Side-chain changes in a minibinder against a DUF3168 domain

The site on this DUF3168 domain-containing protein from Bacillaceae posed a mixed chemical problem: positive charges on a helix lay beside polar loops and strands bearing aromatic rings. A binder had to accommodate all three. No binding was measured, and every structure and outcome here came from a prediction model.

Target sequence: MSEVKGLYDIDSLDIAYQLLINNEELMGLAGSPDKVFKYHVPEEHREKSPIIRLHPISELPTEYADNQQLGWDCILQIDVWDSQNARKIALKINELMKTIDFKQSTPTYEFDEETYLIRDGRRYRGTILADKDLQE

Starting binder, 90 residues: SDDEAIHAASIVLTNFASFILQKILEGLDENEEEVQRVRKASAEILVSIAKGNQAVKNWLKEQKELFKQEDPKLAKVMVKFLDEVLKLAN

Computed backbone of the complex, before any changes:
């Protein structure tokens, strides 16, 4: 509850990103915040596992009162690449995402033939409400 | 030193075990006879790797605990599978 935002100031990807990089246990598993990326993993980092990437899938208007939108229904994808610990890291991420009421909905587990790492890909769905006072 | 060589071998074997486990997971719901045959052979390889290396056994024990946090259907199947692998690897 440290920060409350108006409707159009909400950035669900950044909210999740900050949640992850500020967790000491997750950063211990990943090695550093430099392993966490929004959108794309730079080429020079693609084989330097562990790697965590956050990607937005959708943000849809929701939670109306008096024909005014109160929030967003958000879907994020979070991918983890690692040789041995992708699941461990992904499950810790799920634990953290639950603290902001995002729920895991679609896990994918694949061998990445380009990097020879295992990819754990999960989608997280949640609703983020704006501060009503900031909207008014 | 021998300790450094054992550690390096344990990393390589655990990476291989991780790959094998991933392939078993990918074939878990497949009913094709050839997929089932490959999955059985992969399980036997996983047992063999674990017999040869305590770090792989420990990694498998950790994976079992992690699967308990997954969807209940997946958790039930994988915990039972890993229990059997660990018993055979003793």
């Amino acid at each position: 509850m440290s920060e409350v935002k108006g409707l159009y100031d909400i950035d669900s990807l950044d909210i999740a990103y900050q949640l992850l990089i500020n967790n000491e246990e997750l950063m211990g598993l990943a090695g550093s915040p430099d392993k966490v990326f929004k959108y794309h993993v730079p080429e020079e980092h693609r084989e330097k596992s562990p790697i965590i990437r956050l990607h937005p899938i959708s943000e849809l208007p929701t939670e109306y009162a008096d024909n005014q939108q109160l929030g967003w229904d958000c879907i994020l994808q979070i991918d983890v690449w690692d040789s041995q610990n992708a699941r461990k890291i992904a499950l810790k991420i799920n634990e953290l995402m639950k603290t902001i009421d995002f729920k895991q909905s679609t896990p994918t587990y694949e061998f990445d033939e380009e990097t020879y790492l295992i990819r754990d890909g999960r989608r997280y769905r949640g609703t983020i409400l704006a501060d009503k006072d900031l909207q008014e | 030193s021998d300790d450094e060589a054992i550690h390096a071998a344990s990393i390589v074997l655990t990476n291989f075990a991780s790959f094998i486990l991933q392939k078993i997971l990918e074939g878990l719901d497949e009913n094709e006879e050839e997929v089932q045959r490959v999955r059985k052979a992969s399980a036997e390889i996983l047992v063999s790797i674990a017999k040869g290396n305590q770090a792989v056994k420990n990694w498998l024990k950790e994976q079992k605990e992690l699967f308990k946090q997954e969807d209940p259907k997946l958790a039930k199947v994988m915990v039972k599978f890993l229990d059997e692998v660990l018993k055979l690897a003793n």

Each variant was made from the best design so far, called the parent, and compared with it.

S18N/W59Y changed binder Ser18 in helix 1 and Trp59 in helix 3, which hydrogen-bonded to the backbones of target Ser83 and Gln84, respectively. Trp59 also lay against Gln84. The predicted interface was much less stable, with no reliable placement of the binder. Both replacements can donate hydrogen bonds, so altered reach may have mattered, though neither was tested alone.

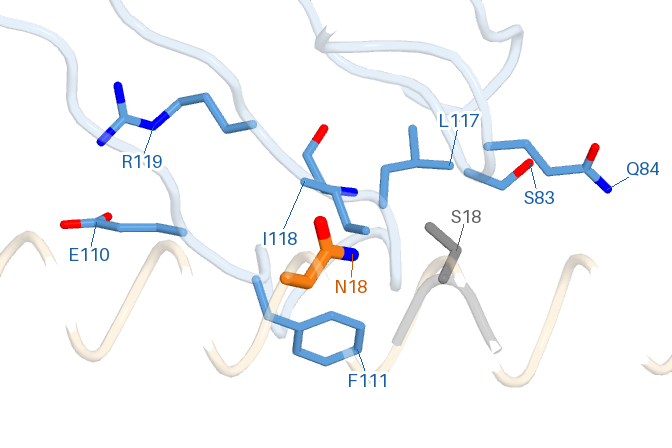
S18N laid onto the parent's pose near target Ser83 and Gln84, with the old side chain gray, the new one orange and target residues blue. Each close-up shows one of several predicted models, with close polar atoms joined by dashes; the text goes by what most predictions agree on, which may be fewer bonds.

E62M replaced binder Glu62 in helix 3, which rested against target Lys88 and formed a salt bridge with it. The modelled interaction lost much of its strength, and no dependable pose emerged. Methionine offers a flexible chain but no charge, suggesting that the ion pair mattered.

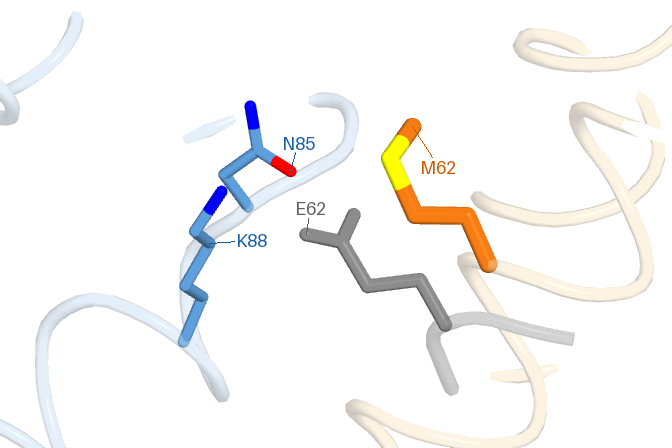
E62M laid onto the parent's pose near target Asn85 and Lys88.

E26F changed binder Glu26 in helix 1, a hydrogen-bond partner of the target Phe111 backbone. Predicted association was on par with the parent, which was retained. Phe26 lay against target Tyr109, while binder Gln22 lost its hydrogen bond to Tyr109 and its contact with Glu110. The aromatic contact may have offset those losses.

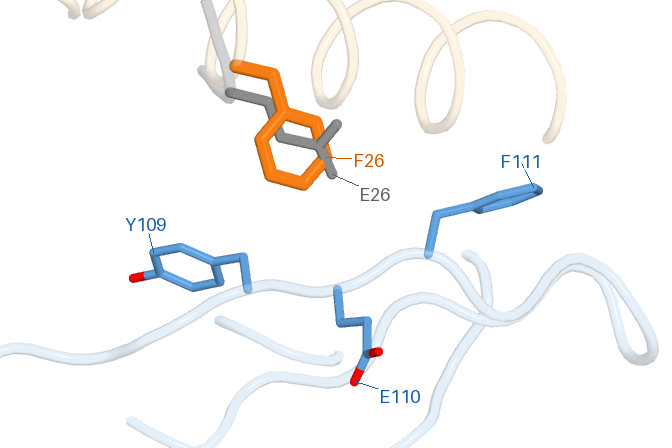
E26F beside target Tyr109, Glu110 and Phe111.

E70Y replaced binder Glu70, in the loop after helix 3, which formed salt bridges with target Arg87 and Arg122. It sharply lowered predicted affinity and left the binder's position uncertain. A neutral ring probably could not substitute for a carboxylate beside these arginines.

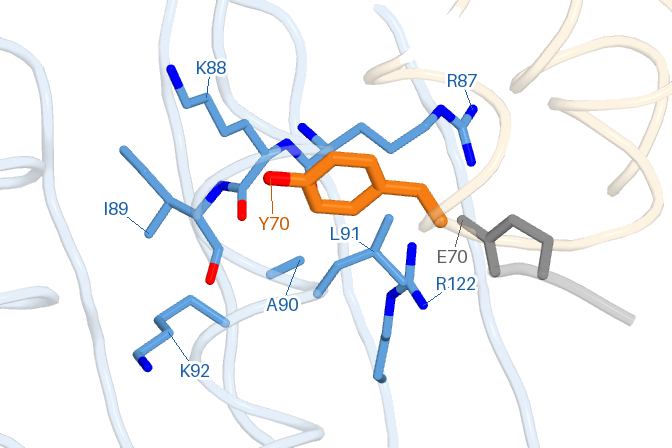
E70Y laid onto the parent's pose near target Arg87 and Arg122.

Q63K/E70S paired removal of the same carboxylate with a change at binder Gln63 in helix 3, which grazed target Gln84 and Arg87. Predicted binding deteriorated greatly. The binder took a different pose, with Lys63 against target Tyr116 and Ser70 hydrogen-bonded to the Ser83 backbone. Removing an acid and adding a base plausibly made the arginine patch a poor match.

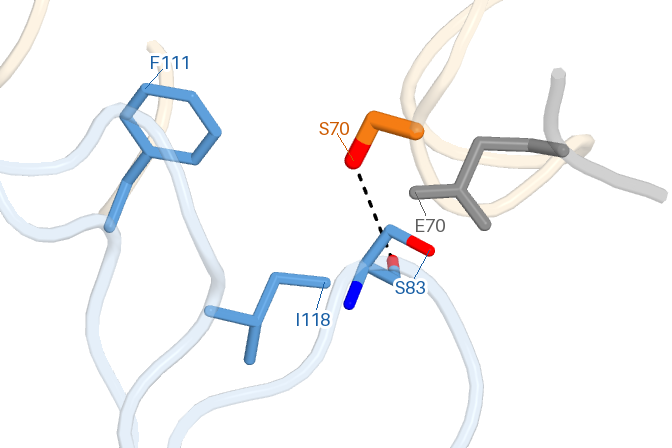
E70S near target Ser83, Phe111 and Ile118, with the parent laid onto the variant's pose.

E70L put leucine in place of the binder's arginine-pairing Glu70. The modelled interface was far less stable and had no well-defined pose. An aliphatic side chain served no better than tyrosine, again pointing to the missing charge.

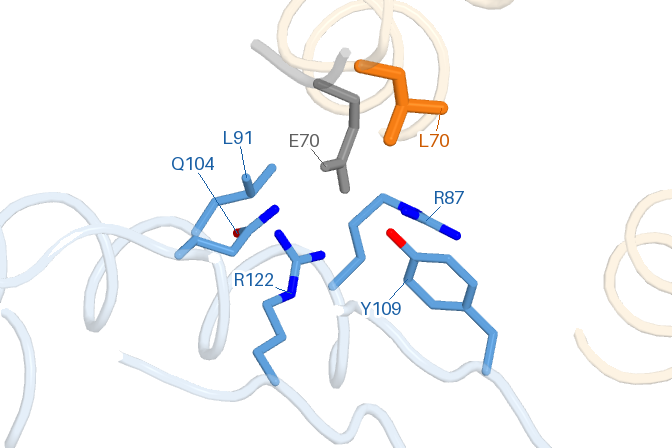
E70L laid onto the parent's pose near target Arg87, Leu91 and Arg122.

F67W/E70W changed Glu70 together with binder Phe67 in helix 3, whose ring rested on target Arg87. The predicted interaction lost considerable strength, and the binder could not be placed reliably. Losing the acid could have sufficed, so this said little about tryptophan at position 67.

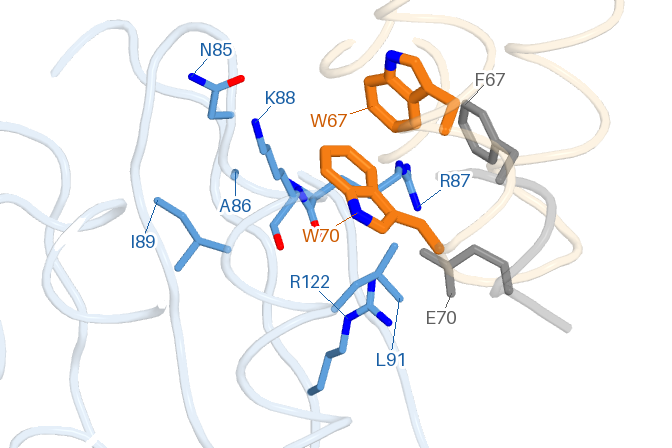
F67W/E70W laid onto the parent's pose near target Arg87, Leu91 and Arg122.

F67I changed only the binder ring that met target Arg87. Predicted association was strongly disfavored relative to the parent, with no settled pose. A flat aromatic face can pair with arginine's guanidinium group, an interaction that branched isoleucine presumably could not reproduce.

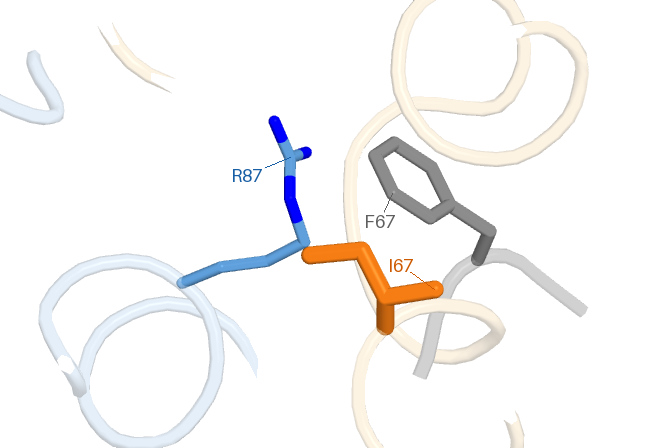
F67I laid onto the parent's pose beside target Arg87.

F19I/E62Q changed binder Phe19 in helix 1, which contacted target Phe111, and Glu62, the partner of Lys88. The pair greatly lowered predicted affinity. Ile19 still reached Phe111, but Gln62 made no lasting target contact. As with E62M, lost charge was a likely cause, although the smaller residue at position 19 may have contributed.

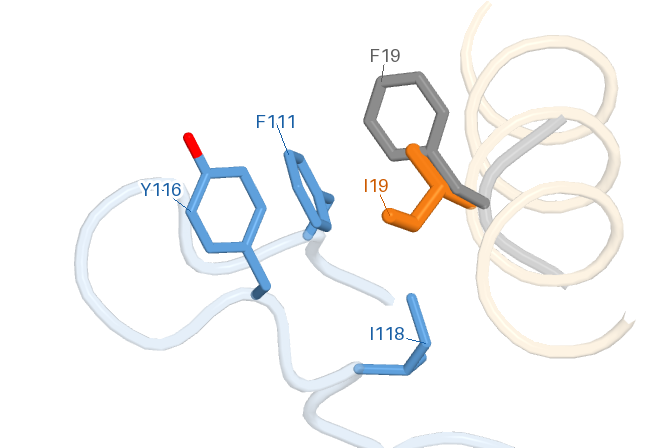
F19I beside target Phe111, Tyr116 and Ile118.

E26Q put an amide in place of the binder acid that hydrogen-bonded to the target Phe111 backbone. Predicted binding remained comparable, and the parent was kept. Gln26 only brushed target Tyr109 and Glu110, and binder Gln22 lost contact with Glu110. Taken with E26F, this suggested that the original hydrogen bond was dispensable.

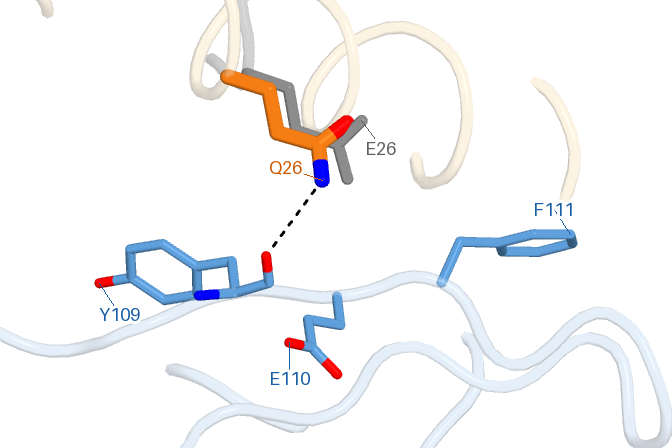
E26Q beside target Tyr109, Glu110 and Phe111.

S10N/D71E changed binder Ser10 in helix 1 and Asp71 in the loop, neither of which touched the target consistently. The predicted interface was more stable, and this variant became the parent. Asn10 still had no persistent contact, Glu71 grazed target Thr106, and binder Gln22 lost contact with Glu110. These contacts did not explain the gain, and neither change could be credited alone.

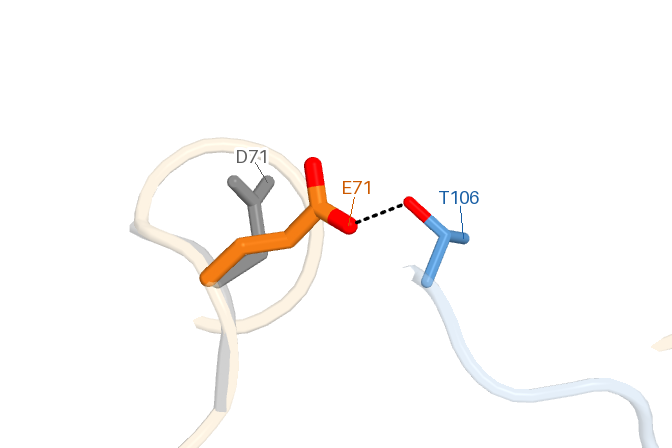
D71E beside target Thr106.

N15L/E70F replaced binder Asn15 in helix 1, which hydrogen-bonded to target Ser83 and Gln84, and Glu70, which in this parent bonded to target Tyr109 as well as both arginines. The modelled interaction was far weaker than the parent's and lacked a trustworthy pose. Both new side chains were nonpolar, but the earlier results suggested that losing Glu70 was enough.

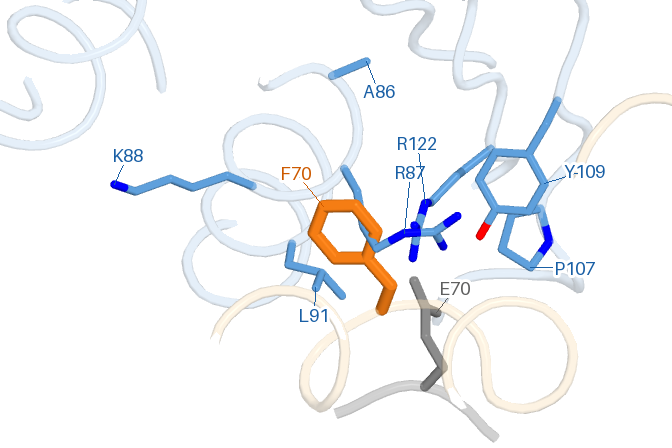
E70F laid onto the parent's pose near target Arg87, Tyr109 and Arg122.

F67Q/E71G removed the binder ring on target Arg87 and the side chain that grazed Thr106. Predicted association was heavily disfavored, and the pose was unresolved. This fitted the need for a ring suggested by F67I, though glycine may also have loosened the loop.

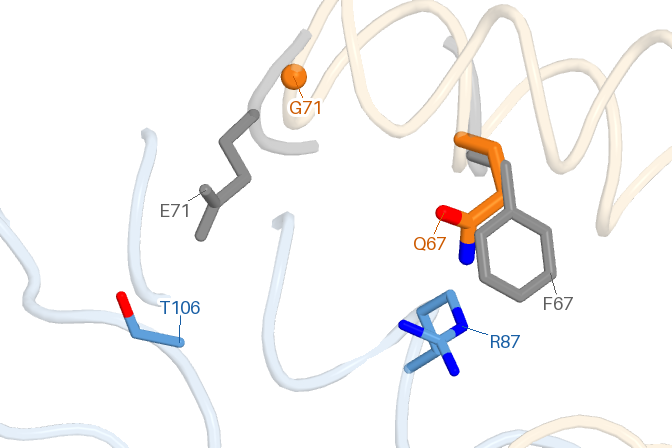
F67Q/E71G laid onto the parent's pose near target Arg87 and Thr106.

Q63E placed an acid at binder Gln63, which lightly touched target Gln84 and Arg87. It lowered predicted affinity. Glu63 did form a salt bridge with Arg87, and binder Leu25 gained contact with Tyr109, while Asn15 stopped packing against Gln84. The new ion pair may not have repaid the cost of shedding water from a carboxylate near the binder's other acids.

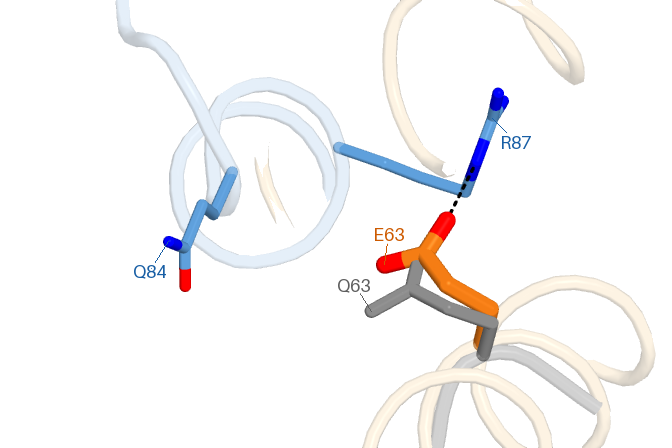
Q63E beside target Gln84 and Arg87.

Q69I changed binder Gln69 in helix 3, which lay against target Leu91. Predicted binding deteriorated markedly. Ile69 still met Leu91, so the contacts offered no explanation. Branching close to the backbone may have suited the end of this helix poorly.

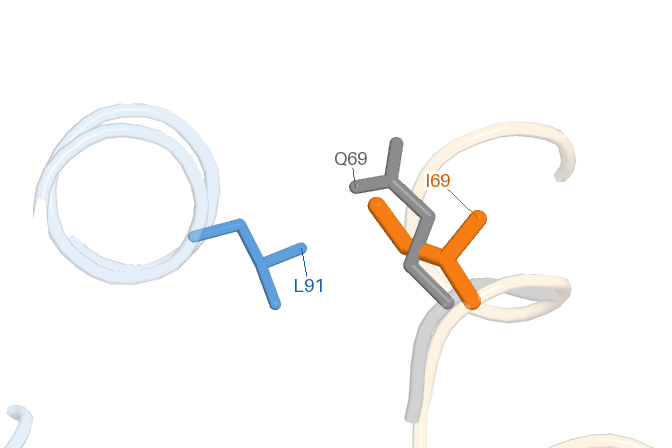
Q69I beside target Leu91.

A17G removed the methyl group of binder Ala17 in helix 1, which had no regular target contact. The predicted interface was more stable, and the change was kept. Gly17 just reached target Tyr109, and the pose shifted. Binder Asp3 gained a hydrogen bond to Gln84, Ile6 met Gln84, and His7 met Ser83. In exchange, Ile11 and Thr14 lost their contacts with Gln84, and Asn15 lost its bond to Ser83. The smaller residue may have let helix 1 settle differently along the strands.

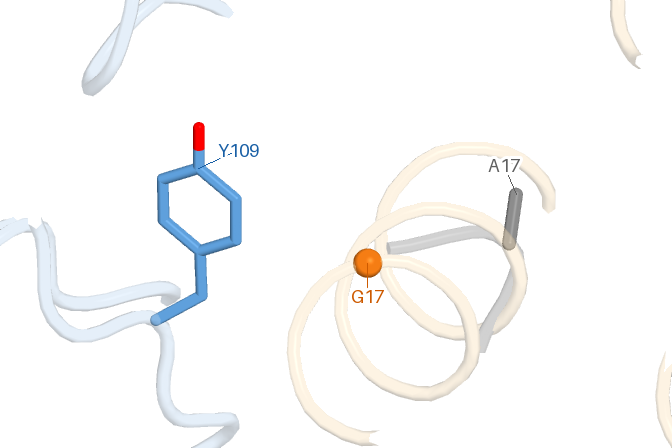
A17G beside target Tyr109, with the parent laid onto the variant's pose.

The best design overall carried S10N/A17G/D71E. Its interface was modelled with confidence, and it was predicted to bind far better than the starting design.

Final binder: SDDEAIHAANIVLTNFGSFILQKILEGLDENEEEVQRVRKASAEILVSIAKGNQAVKNWLKEQKELFKQEEPKLAKVMVKFLDEVLKLAN

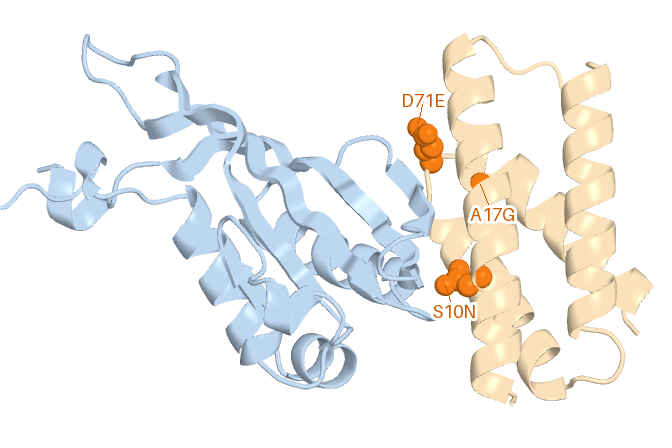
The final complex, with the target pale blue, the binder pale orange and side chains that differ from the start as orange spheres.

The predictions favored a binder that met the target's basic patch with well-placed acids and a ring. In the final model, binder Glu62 paired with target Lys88, Glu70 bonded to Arg122 and Tyr109, and Phe67 lay against Arg87 and Tyr109. Around them, binder Leu66 covered Arg87, Lys88 and Leu91, Gln69 met Leu91, neutral Gln63 hydrogen-bonded to Arg87, and Trp59 bonded to the Gln84 backbone.

On helix 1, the favored design had glycine at position 17, with binder His7, Asn10 and Ser18 hydrogen-bonding to the backbones of target Tyr116, Ser83 and Tyr109, respectively. Binder Ile11 contacted Phe111, and Thr14 and Leu21 lay against Tyr109, although these roles were not tested in the final pose. Position 26 tolerated both a ring and an amide in the starting design. The predictions argued against neutral residues at 62 or 70, a nonaromatic residue at 67, an extra acid at 63 and isoleucine at 69.